Side-chain requirements of a minibinder for a Bacillaceae CBS domain-containing protein

The surface that the binder covers on its target, a CBS domain-containing protein from Bacillaceae, is largely helical and mixes aliphatic side chains with polar and charged ones. The starting design, a 78-residue minibinder, meets it with its first and third helices.

Target sequence: MKVAEVMTADVDCCTPENSCTEAAVKMKDLDVGVIPICENEKLLGIITDRDIVVKGLANNLSGESSISKLMTNDVVSGTKEMSVEEAANIMSQHQIRRLPIVENDKLVGIVSLGDLAVSHQSDEKSGKTLENISVPAEPNK

Starting binder sequence: SELYDAINELANAINNFNEDDPEDAEELRELLEIAEEILEEYEESGEEDEEVKEAKAILKAIINYAKERYSYRRYRHQ

This is the structural model for those sequences.
Amino acid sequence: MKVAEVMTADVDCCTPENSCTEAAVKMKDLDVGVIPICENEKLLGIITDRDIVVKGLANNLSGESSISKLMTNDVVSGTKEMSVEEAANIMSQHQIRRLPIVENDKLVGIVSLGDLAVSHQSDEKSGKTLENISVPAEPNK
Amino acid sequence: SELYDAINELANAINNFNEDDPEDAEELRELLEIAEEILEEYEESGEEDEEVKEAKAILKAIINYAKERYSYRRYRHQ
């Protein structure tokens, strides 16, 4: 099974110029703790709710501060052609639950541990409680 | 299979986890122990089924995520 078969292709991103408040609102609305940061569809980094609290608020940065000051630029990503096993191994190795999917330098999707778990059980076990892990918010699924 | 059951139970416990409820932390700890034992048994069997390989990789990823993210003992260096 390939990542392209299970990934979410409609990815909601921030830009580096977005404020911490804008990123936090997006996290709240999508019910996620991490948002990709893109410019011209190119994946530049990620921002987490922990980044906003620990790197931002704890250092007296206002909610109007740019997320570019807080973001993580060294982002692990996968490909559409990657197997589910390969994607799961990467997520295990890096201890992440969401893997951005990149094609030709552009963010084309994102896959979560919940997406992988549901895909493995598609033989009549799909639709159980695992959807709550894989759904950061209804708009992404 | 036991791998599918472990994935389901652990994923559900993570999704419903309430940091304010100590019973949730104990349940997650117990499920992690069971999941690790199941994973070890499948690695010793040496099976080559592609679906088993996928399930093992998924279970490993969920275990590692849960131990890093939700273990209250991991919050304090021991």
């Amino acid at each position: 099974m390939k990542v392209a078969e299970v990934m979410t292709a409609d990815v909601d991103c921030c830009t580096p110029e977005n404020s911490c408040t804008e990123a936090a609102v997006k996290m709240k609305d999508l019910d996620v703790g991490v948002i990709p940061i893109c410019e011209n569809e190119k994946l530049l980094g990620i921002i987490t709710d922990r980044d906003i609290v620990v790197k931002g608020l704890a250092n007296n940065l206002s909610g109007e501060s740019s997320i570019s000051k807080l973001m993580t630029n060294d982002v692990v990503s996968g490909t559409k052609e990657m197997s589910v096993e390969e994607a799961a191994n990467i997520m295990s190795q890096h201890q992440i639950r969401r893997l951005p999917i990149v094609e030709n330098d552009k963010l084309v999707g994102i896959v979560s541990l919940g997406d992988l778990a549901v895909s493995h059980q598609s033989d009549e076990k799909s639709g159980k409680t695992l959807e709550n892990i894989s759904v950061p918010a209804e708009p992404n699924k | 299979s036991e791998l599918y059951d472990a994935i389901n139970e652990l994923a559900n416990a993570i999704n419903n986890f309430n940091e304010d409820d100590p019973e949730d932390a104990e349940e997650l700890r117990e499920l992690l122990e069971i999941a690790e034992e199941i994973l070890e048994e499948y690695e010793e069997s040496g099976e080559e089924d592609e679906e088993v390989k996928e399930a093992k990789a998924i279970l490993k990823a969920i275990i590692n995520y849960a131990k890093e993210r939700y273990s209250y003992r991991r919050y304090r260096h021991q």

Initially, the binder's first helix sets Tyr4, Ile7 and Asn8 against target His120, Ala117 and Gln121. On its third helix, Ile58 covers target Val84, Leu116 and His120, while Ala61, Asn64, Tyr65 and Glu68 lie along target Ser92, Gln95 and Arg97. All structures and binding effects here are computed estimates that await experimental confirmation. Each variant is made from, and compared with, the best design so far, called the reference.

Predicted affinity for the variant with asparagine 18 to aspartate and glutamate 54 to aspartate stays about the same. Loop position 18 has no lasting contact either way. In a shifted pose, Asp54 gains packing against target Val84 and a hydrogen bond to the Glu85 backbone, perhaps offset by repulsion from that glutamate and the loss of binder Tyr4's hydrogen bond to target His120.

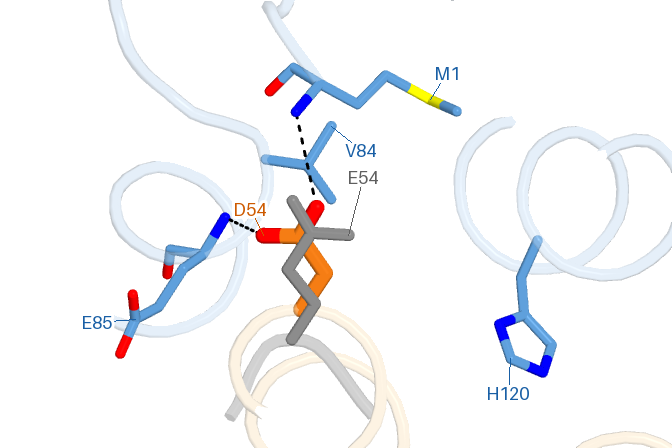
Glutamate 54 to aspartate, with the old side chain gray, the new one orange, and target Met1, Val84, Glu85 and His120 blue. Each close-up shows one of several predicted models, with close polar atoms joined by dashes; only those that persist from model to model count as bonds in the text.

The computed effect of asparagine 15 to glycine with alanine 61 to glycine is negative. Asn15 had grazed target Ile133 and Ala61 had rested on Ser92, but the variant cannot be placed reliably. Glycine removes packing surface and may loosen both helices.

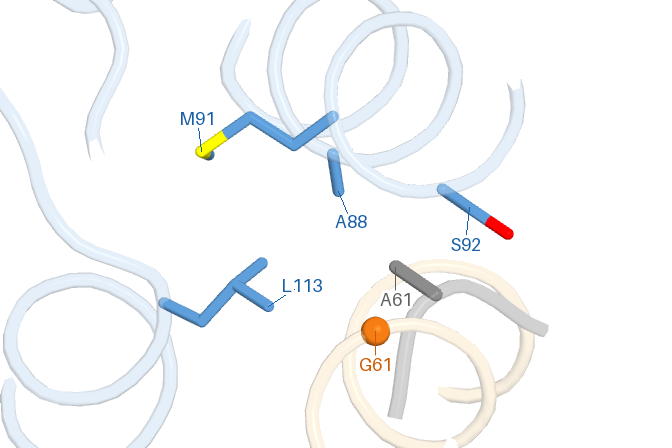
Alanine 61 to glycine, with target Ala88, Met91, Ser92 and Leu113.

After alanine 61 to isoleucine and glutamate 68 to aspartate, modelled affinity is lower. The original residues meet target Ser92 and Gln95, respectively. Without a dependable pose, crowding by isoleucine and the shorter reach of aspartate both remain conjectures.

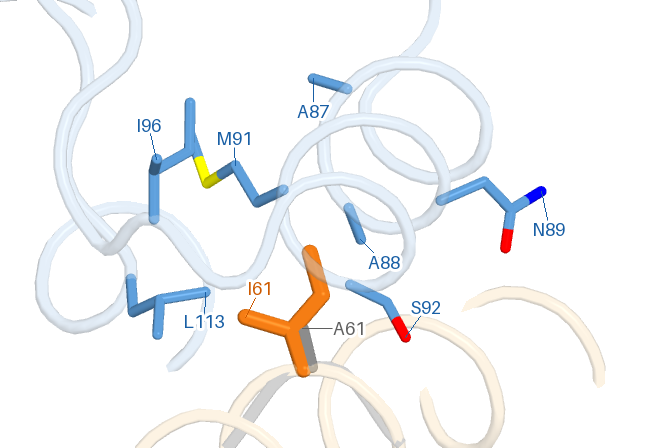
Alanine 61 to isoleucine, laid onto the reference pose, with target Ala88, Met91, Ser92 and Leu113.

With glutamate 54 to isoleucine and alanine 55 to arginine, predicted binding deteriorates. Both original residues lightly touch target His120, and no trustworthy arrangement emerges for their replacements, so the contacts leave the loss unexplained.

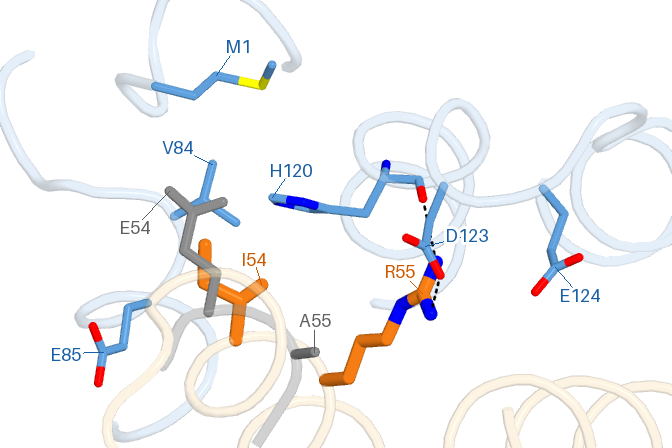
Glutamate 54 to isoleucine and alanine 55 to arginine, with target Val84, Glu85, His120 and Asp123.

Expected affinity for glutamate 51 to lysine with tyrosine 65 to phenylalanine is essentially unchanged. Position 51 trades a glancing contact with target His120 for one with Asp123. Phe65 keeps the packing against target Arg97 and Leu113, suggesting that the tyrosine hydroxyl is dispensable here.

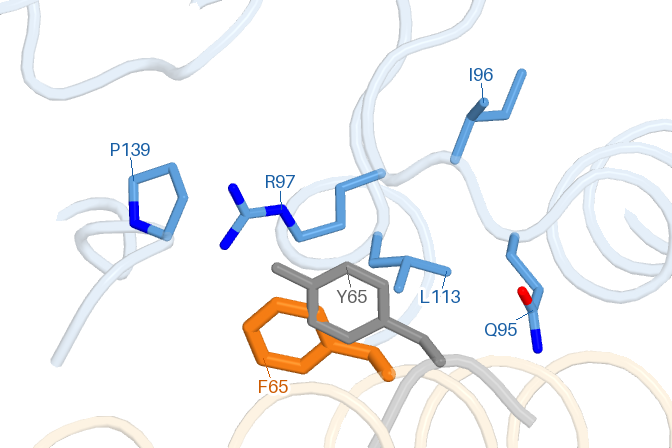
Tyrosine 65 to phenylalanine, with target Gln95, Ile96, Arg97 and Leu113.

The effect of glutamate 51 to methionine with asparagine 64 to arginine is predicted to be negative. Glu51 is peripheral, whereas Asn64 hydrogen-bonds to the side chain and backbone of target Ser92. Arginine may be too long to reproduce that fit, although the variant's pose is uncertain.

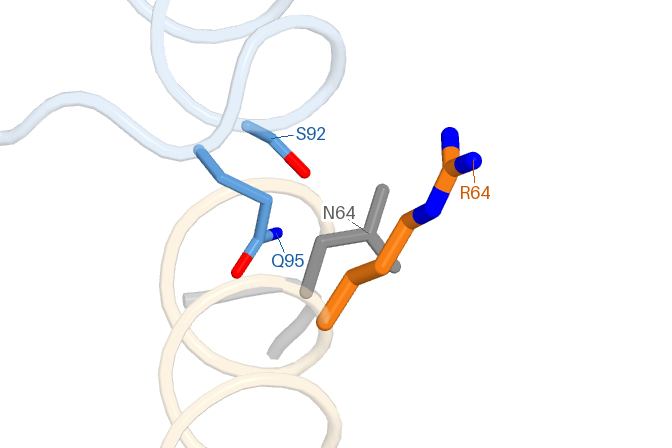
Asparagine 64 to arginine, with target Ser92 and Gln95.

After asparagine 15 to aspartate, computed affinity is higher, and this variant becomes the reference. A first-helix residue that only brushed target Ile133 now forms a salt bridge with Arg97, the likely source of the gain. The pose shifts, bringing binder Ala11 onto target Leu113 and binder Ile14 onto Arg97, while binder Asn8 loses its hydrogen bond to target Gln121.

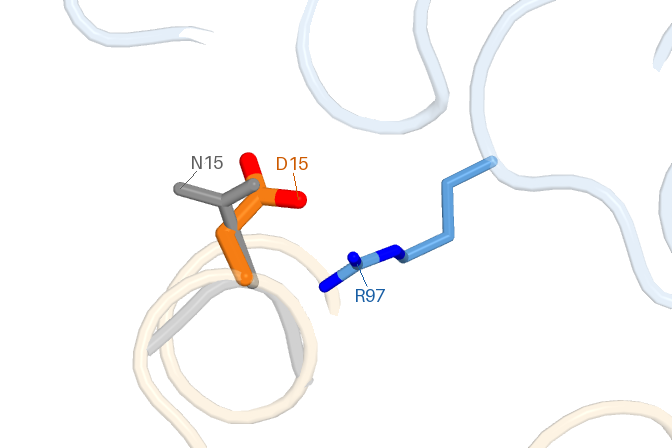
Asparagine 15 to aspartate, with the old binder laid onto the new pose beside target Arg97.

With alanine 61 to proline and tyrosine 65 to arginine, modelled binding deteriorates sharply. In the reference, both backbones hydrogen-bond to target Ser92, and Tyr65 packs broadly, including against target Ile96, Arg97 and Leu113. No reliable pose results; proline may distort the helix, and arginine may repel Arg97.

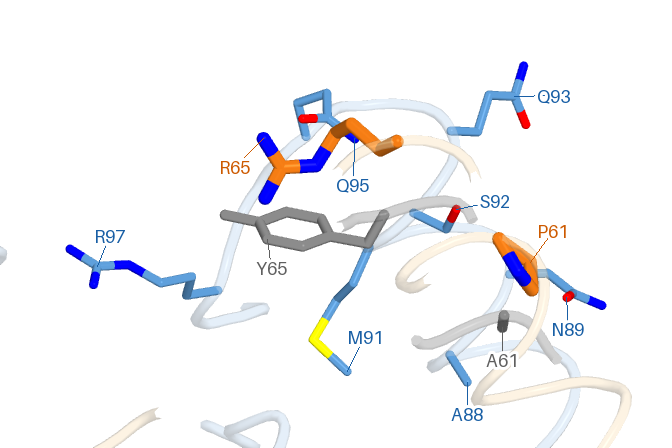
Alanine 61 to proline and tyrosine 65 to arginine, laid onto the reference pose, with target Ala88, Ser92, Gln95 and Arg97.

Predicted affinity for alanine 11 to leucine with asparagine 18 to aspartate goes up, and both mutations are carried forward. Leu11 offers a larger hydrophobic surface to the same partner, target Leu113, and seems the likelier contributor because position 18 still lacks a stable contact. As the binder shifts, its Asn8 regains target Gln121 and its Ala61 settles on target Met91 and Ser92, while its Ile14 withdraws from Arg97.

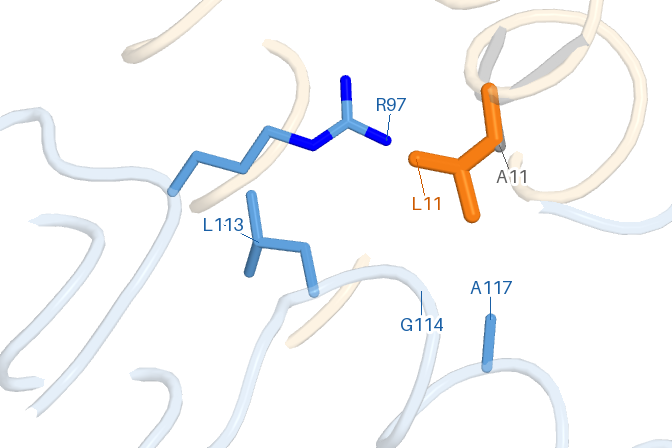
Alanine 11 to leucine, with the old binder laid onto the new pose beside target Leu113, Gly114 and Ala117.

The modelled effect of asparagine 16 to methionine with alanine 61 to serine is strongly negative. Position 16 makes no consistent contact in either form. Residue 61 exchanges packing on target Met91 and Ser92 for packing on Ala88 and a backbone hydrogen bond to Ser92, and binder Ile62 loses target Leu113. A hydroxyl may suit this partly nonpolar site poorly.

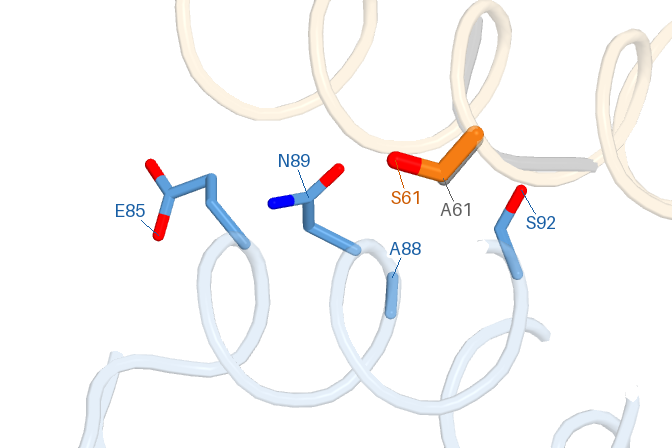
Alanine 61 to serine, with the old binder laid onto the new pose beside target Ala88, Asn89 and Ser92.

After isoleucine 58 to serine, expected affinity is far lower, and the binder has no well-defined placement. Ile58 had packed against target Val84 and Leu116, a hydrophobic patch that a small polar residue presumably cannot cover.

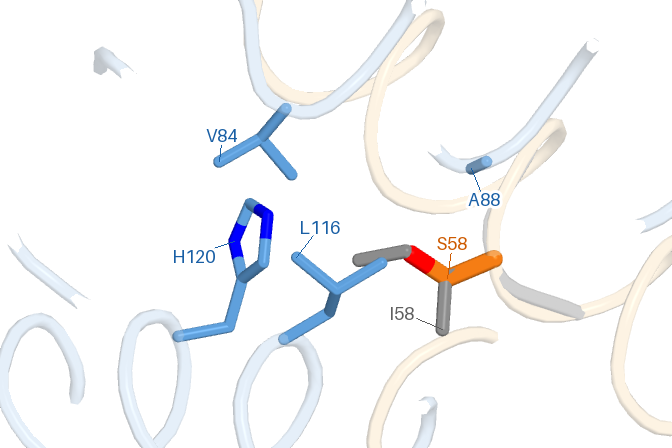
Isoleucine 58 to serine, laid onto the reference pose, with target Val84, Ala88, Leu116 and His120.

With glutamate 51 to arginine and glutamate 54 to lysine, computed binding deteriorates greatly. Glu51 is marginal, but in this reference Glu54 hydrogen-bonds to target His120 and the Met1 backbone. Charge reversal probably forfeits those bonds, though no credible pose is available to show it.

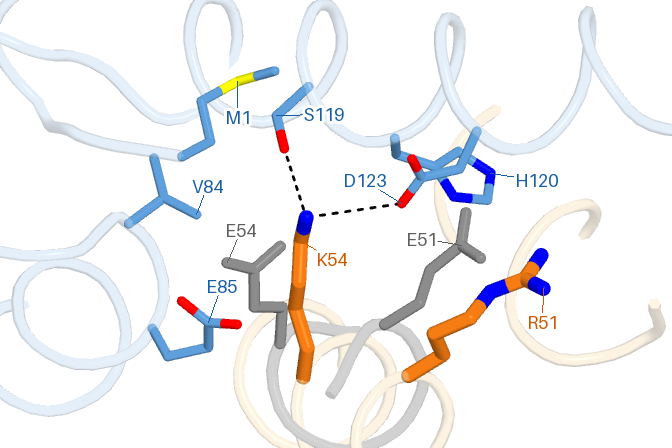
Glutamate 51 to arginine and glutamate 54 to lysine, with target Met1, Glu85, His120 and Asp123.

Predicted affinity for isoleucine 14 to methionine with isoleucine 58 to phenylalanine falls steeply, leaving the pose unresolved. Ile14 only skims target Arg97, so a plausible cause is that a rigid ring fits poorly where Ile58 meets target Val84 and Leu116.

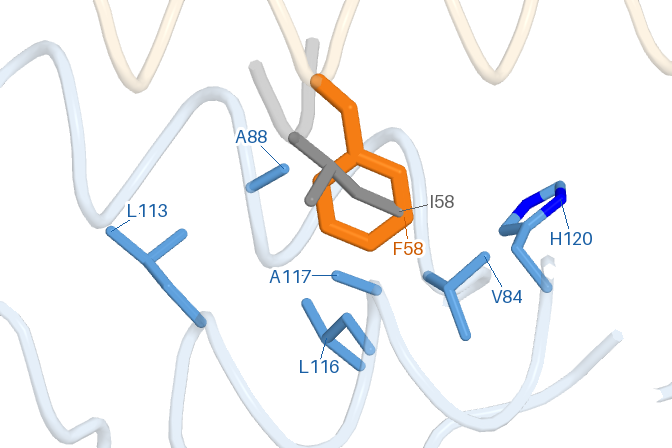
Isoleucine 58 to phenylalanine, with target Val84, Leu116, Ala117 and His120.

The computed effect of glutamate 51 to tyrosine with lysine 53 to arginine is positive, giving a new reference. Both third-helix positions previously made only faint contact. Tyr51 now lies against target Lys125, Ser126 and Thr129 and makes a backbone hydrogen bond to His120, while Arg53 forms a salt bridge with target Glu85. The shifted pose also brings binder Ser1 and Tyr4 onto target Leu130. Wider coverage and charge pairing may both contribute.

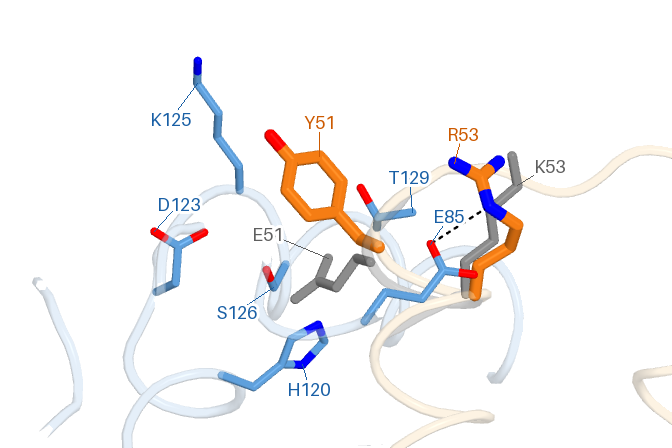
Glutamate 51 to tyrosine and lysine 53 to arginine, with the old binder laid onto the new pose beside target Glu85, His120, Lys125, Ser126 and Thr129.

After tyrosine 65 to aspartate and arginine 69 to glutamate, modelled affinity is much lower. Both new carboxylates pair with target Arg97, but binder Asp15 loses its own bridge to that residue. Tyr65's packing on target Ile96 and Arg69's salt bridge with target Asp49 also disappear. The added acids seem to compete for an arginine that already has a partner.

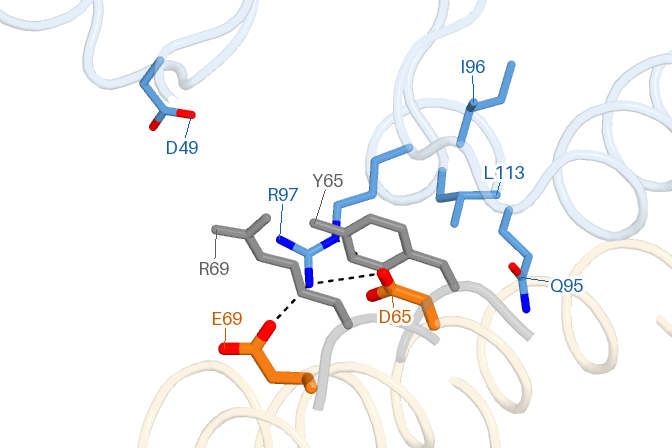
Tyrosine 65 to aspartate and arginine 69 to glutamate, with target Asp49, Ile96, Arg97 and Leu113.

With isoleucine 58 to leucine and glutamate 68 to arginine, predicted binding deteriorates severely. Where Ile58 touches target Val84, Leu116, Ala117 and His120, leucine retains only Leu116. Arg68 stays on target Gln95 and adds hydrogen bonds to the Ser92 and Gln93 backbones, but the shifted pose puts binder Arg69 near the like charge of target Arg97. Either mutation could be responsible.

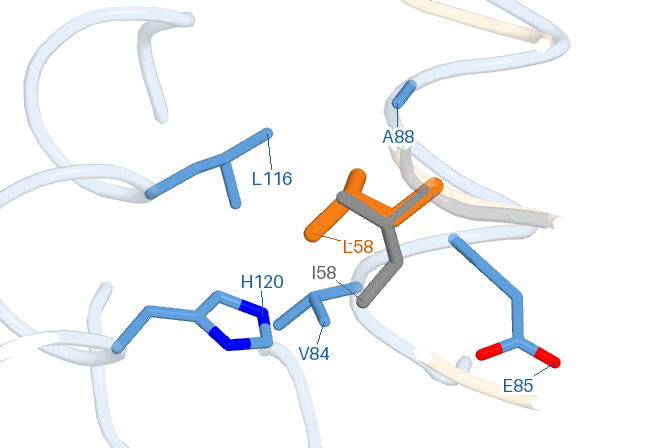
Isoleucine 58 to leucine, with the old binder laid onto the new pose beside target Val84, Leu116 and His120.

Expected affinity for glutamate 68 to lysine goes down sharply. Both side chains rest against target Gln95, so local contacts do not explain the loss. The pose shifts, however, and binder Ser1, Tyr4 and Asp49 lose their packing around target Thr129 and Leu130.

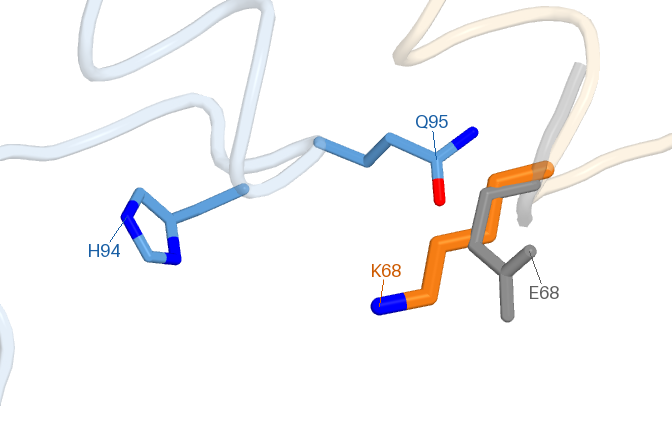
Glutamate 68 to lysine, with target His94 and Gln95.

The best design overall carries Leu11, Asp15, Asp18, Tyr51 and Arg53. It is predicted to bind far better than the starting design, and its interface is modelled with confidence.

Final binder sequence: SELYDAINELLNAIDNFDEDDPEDAEELRELLEIAEEILEEYEESGEEDEYVREAKAILKAIINYAKERYSYRRYRHQ

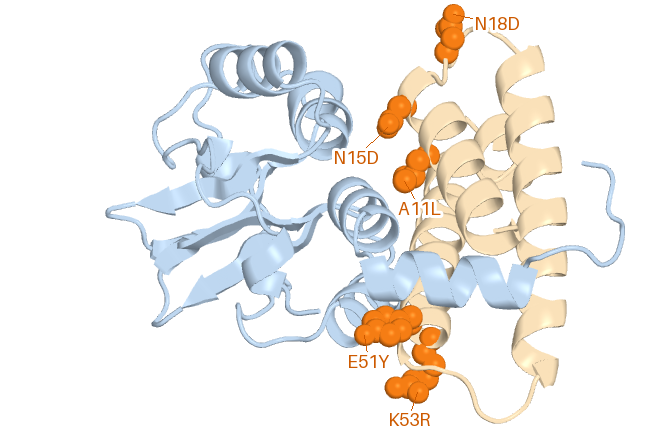
The final complex, with the target pale blue, the binder pale orange, and side chains that differ from the start as orange spheres.

The predictions favor a closely fitted nonpolar center on the binder: isoleucine at 58 over target Val84 and Leu116, alanine at 61 against Met91 and Ser92, an aromatic ring at 65 beside Arg97, and probably leucine at 11. Around it they favor complementary polar groups, with binder Asp15, Arg53 and Arg69 pairing with target Arg97, Glu85 and Asp49, and binder Glu54 and Asn64 hydrogen-bonding to target His120 and Ser92. Binder tyrosines at 4 and 51 extend the interface toward target Thr129 and Leu130.

The clearest changes to avoid in the binder are serine at 58 and lysine at 68, each unfavorable alone. With less certainty, because the mutations come in pairs, the predictions also disfavor reshaping Ile58, replacing Ala61 or Asn64, removing the negative charge at 54, and crowding further acids around target Arg97.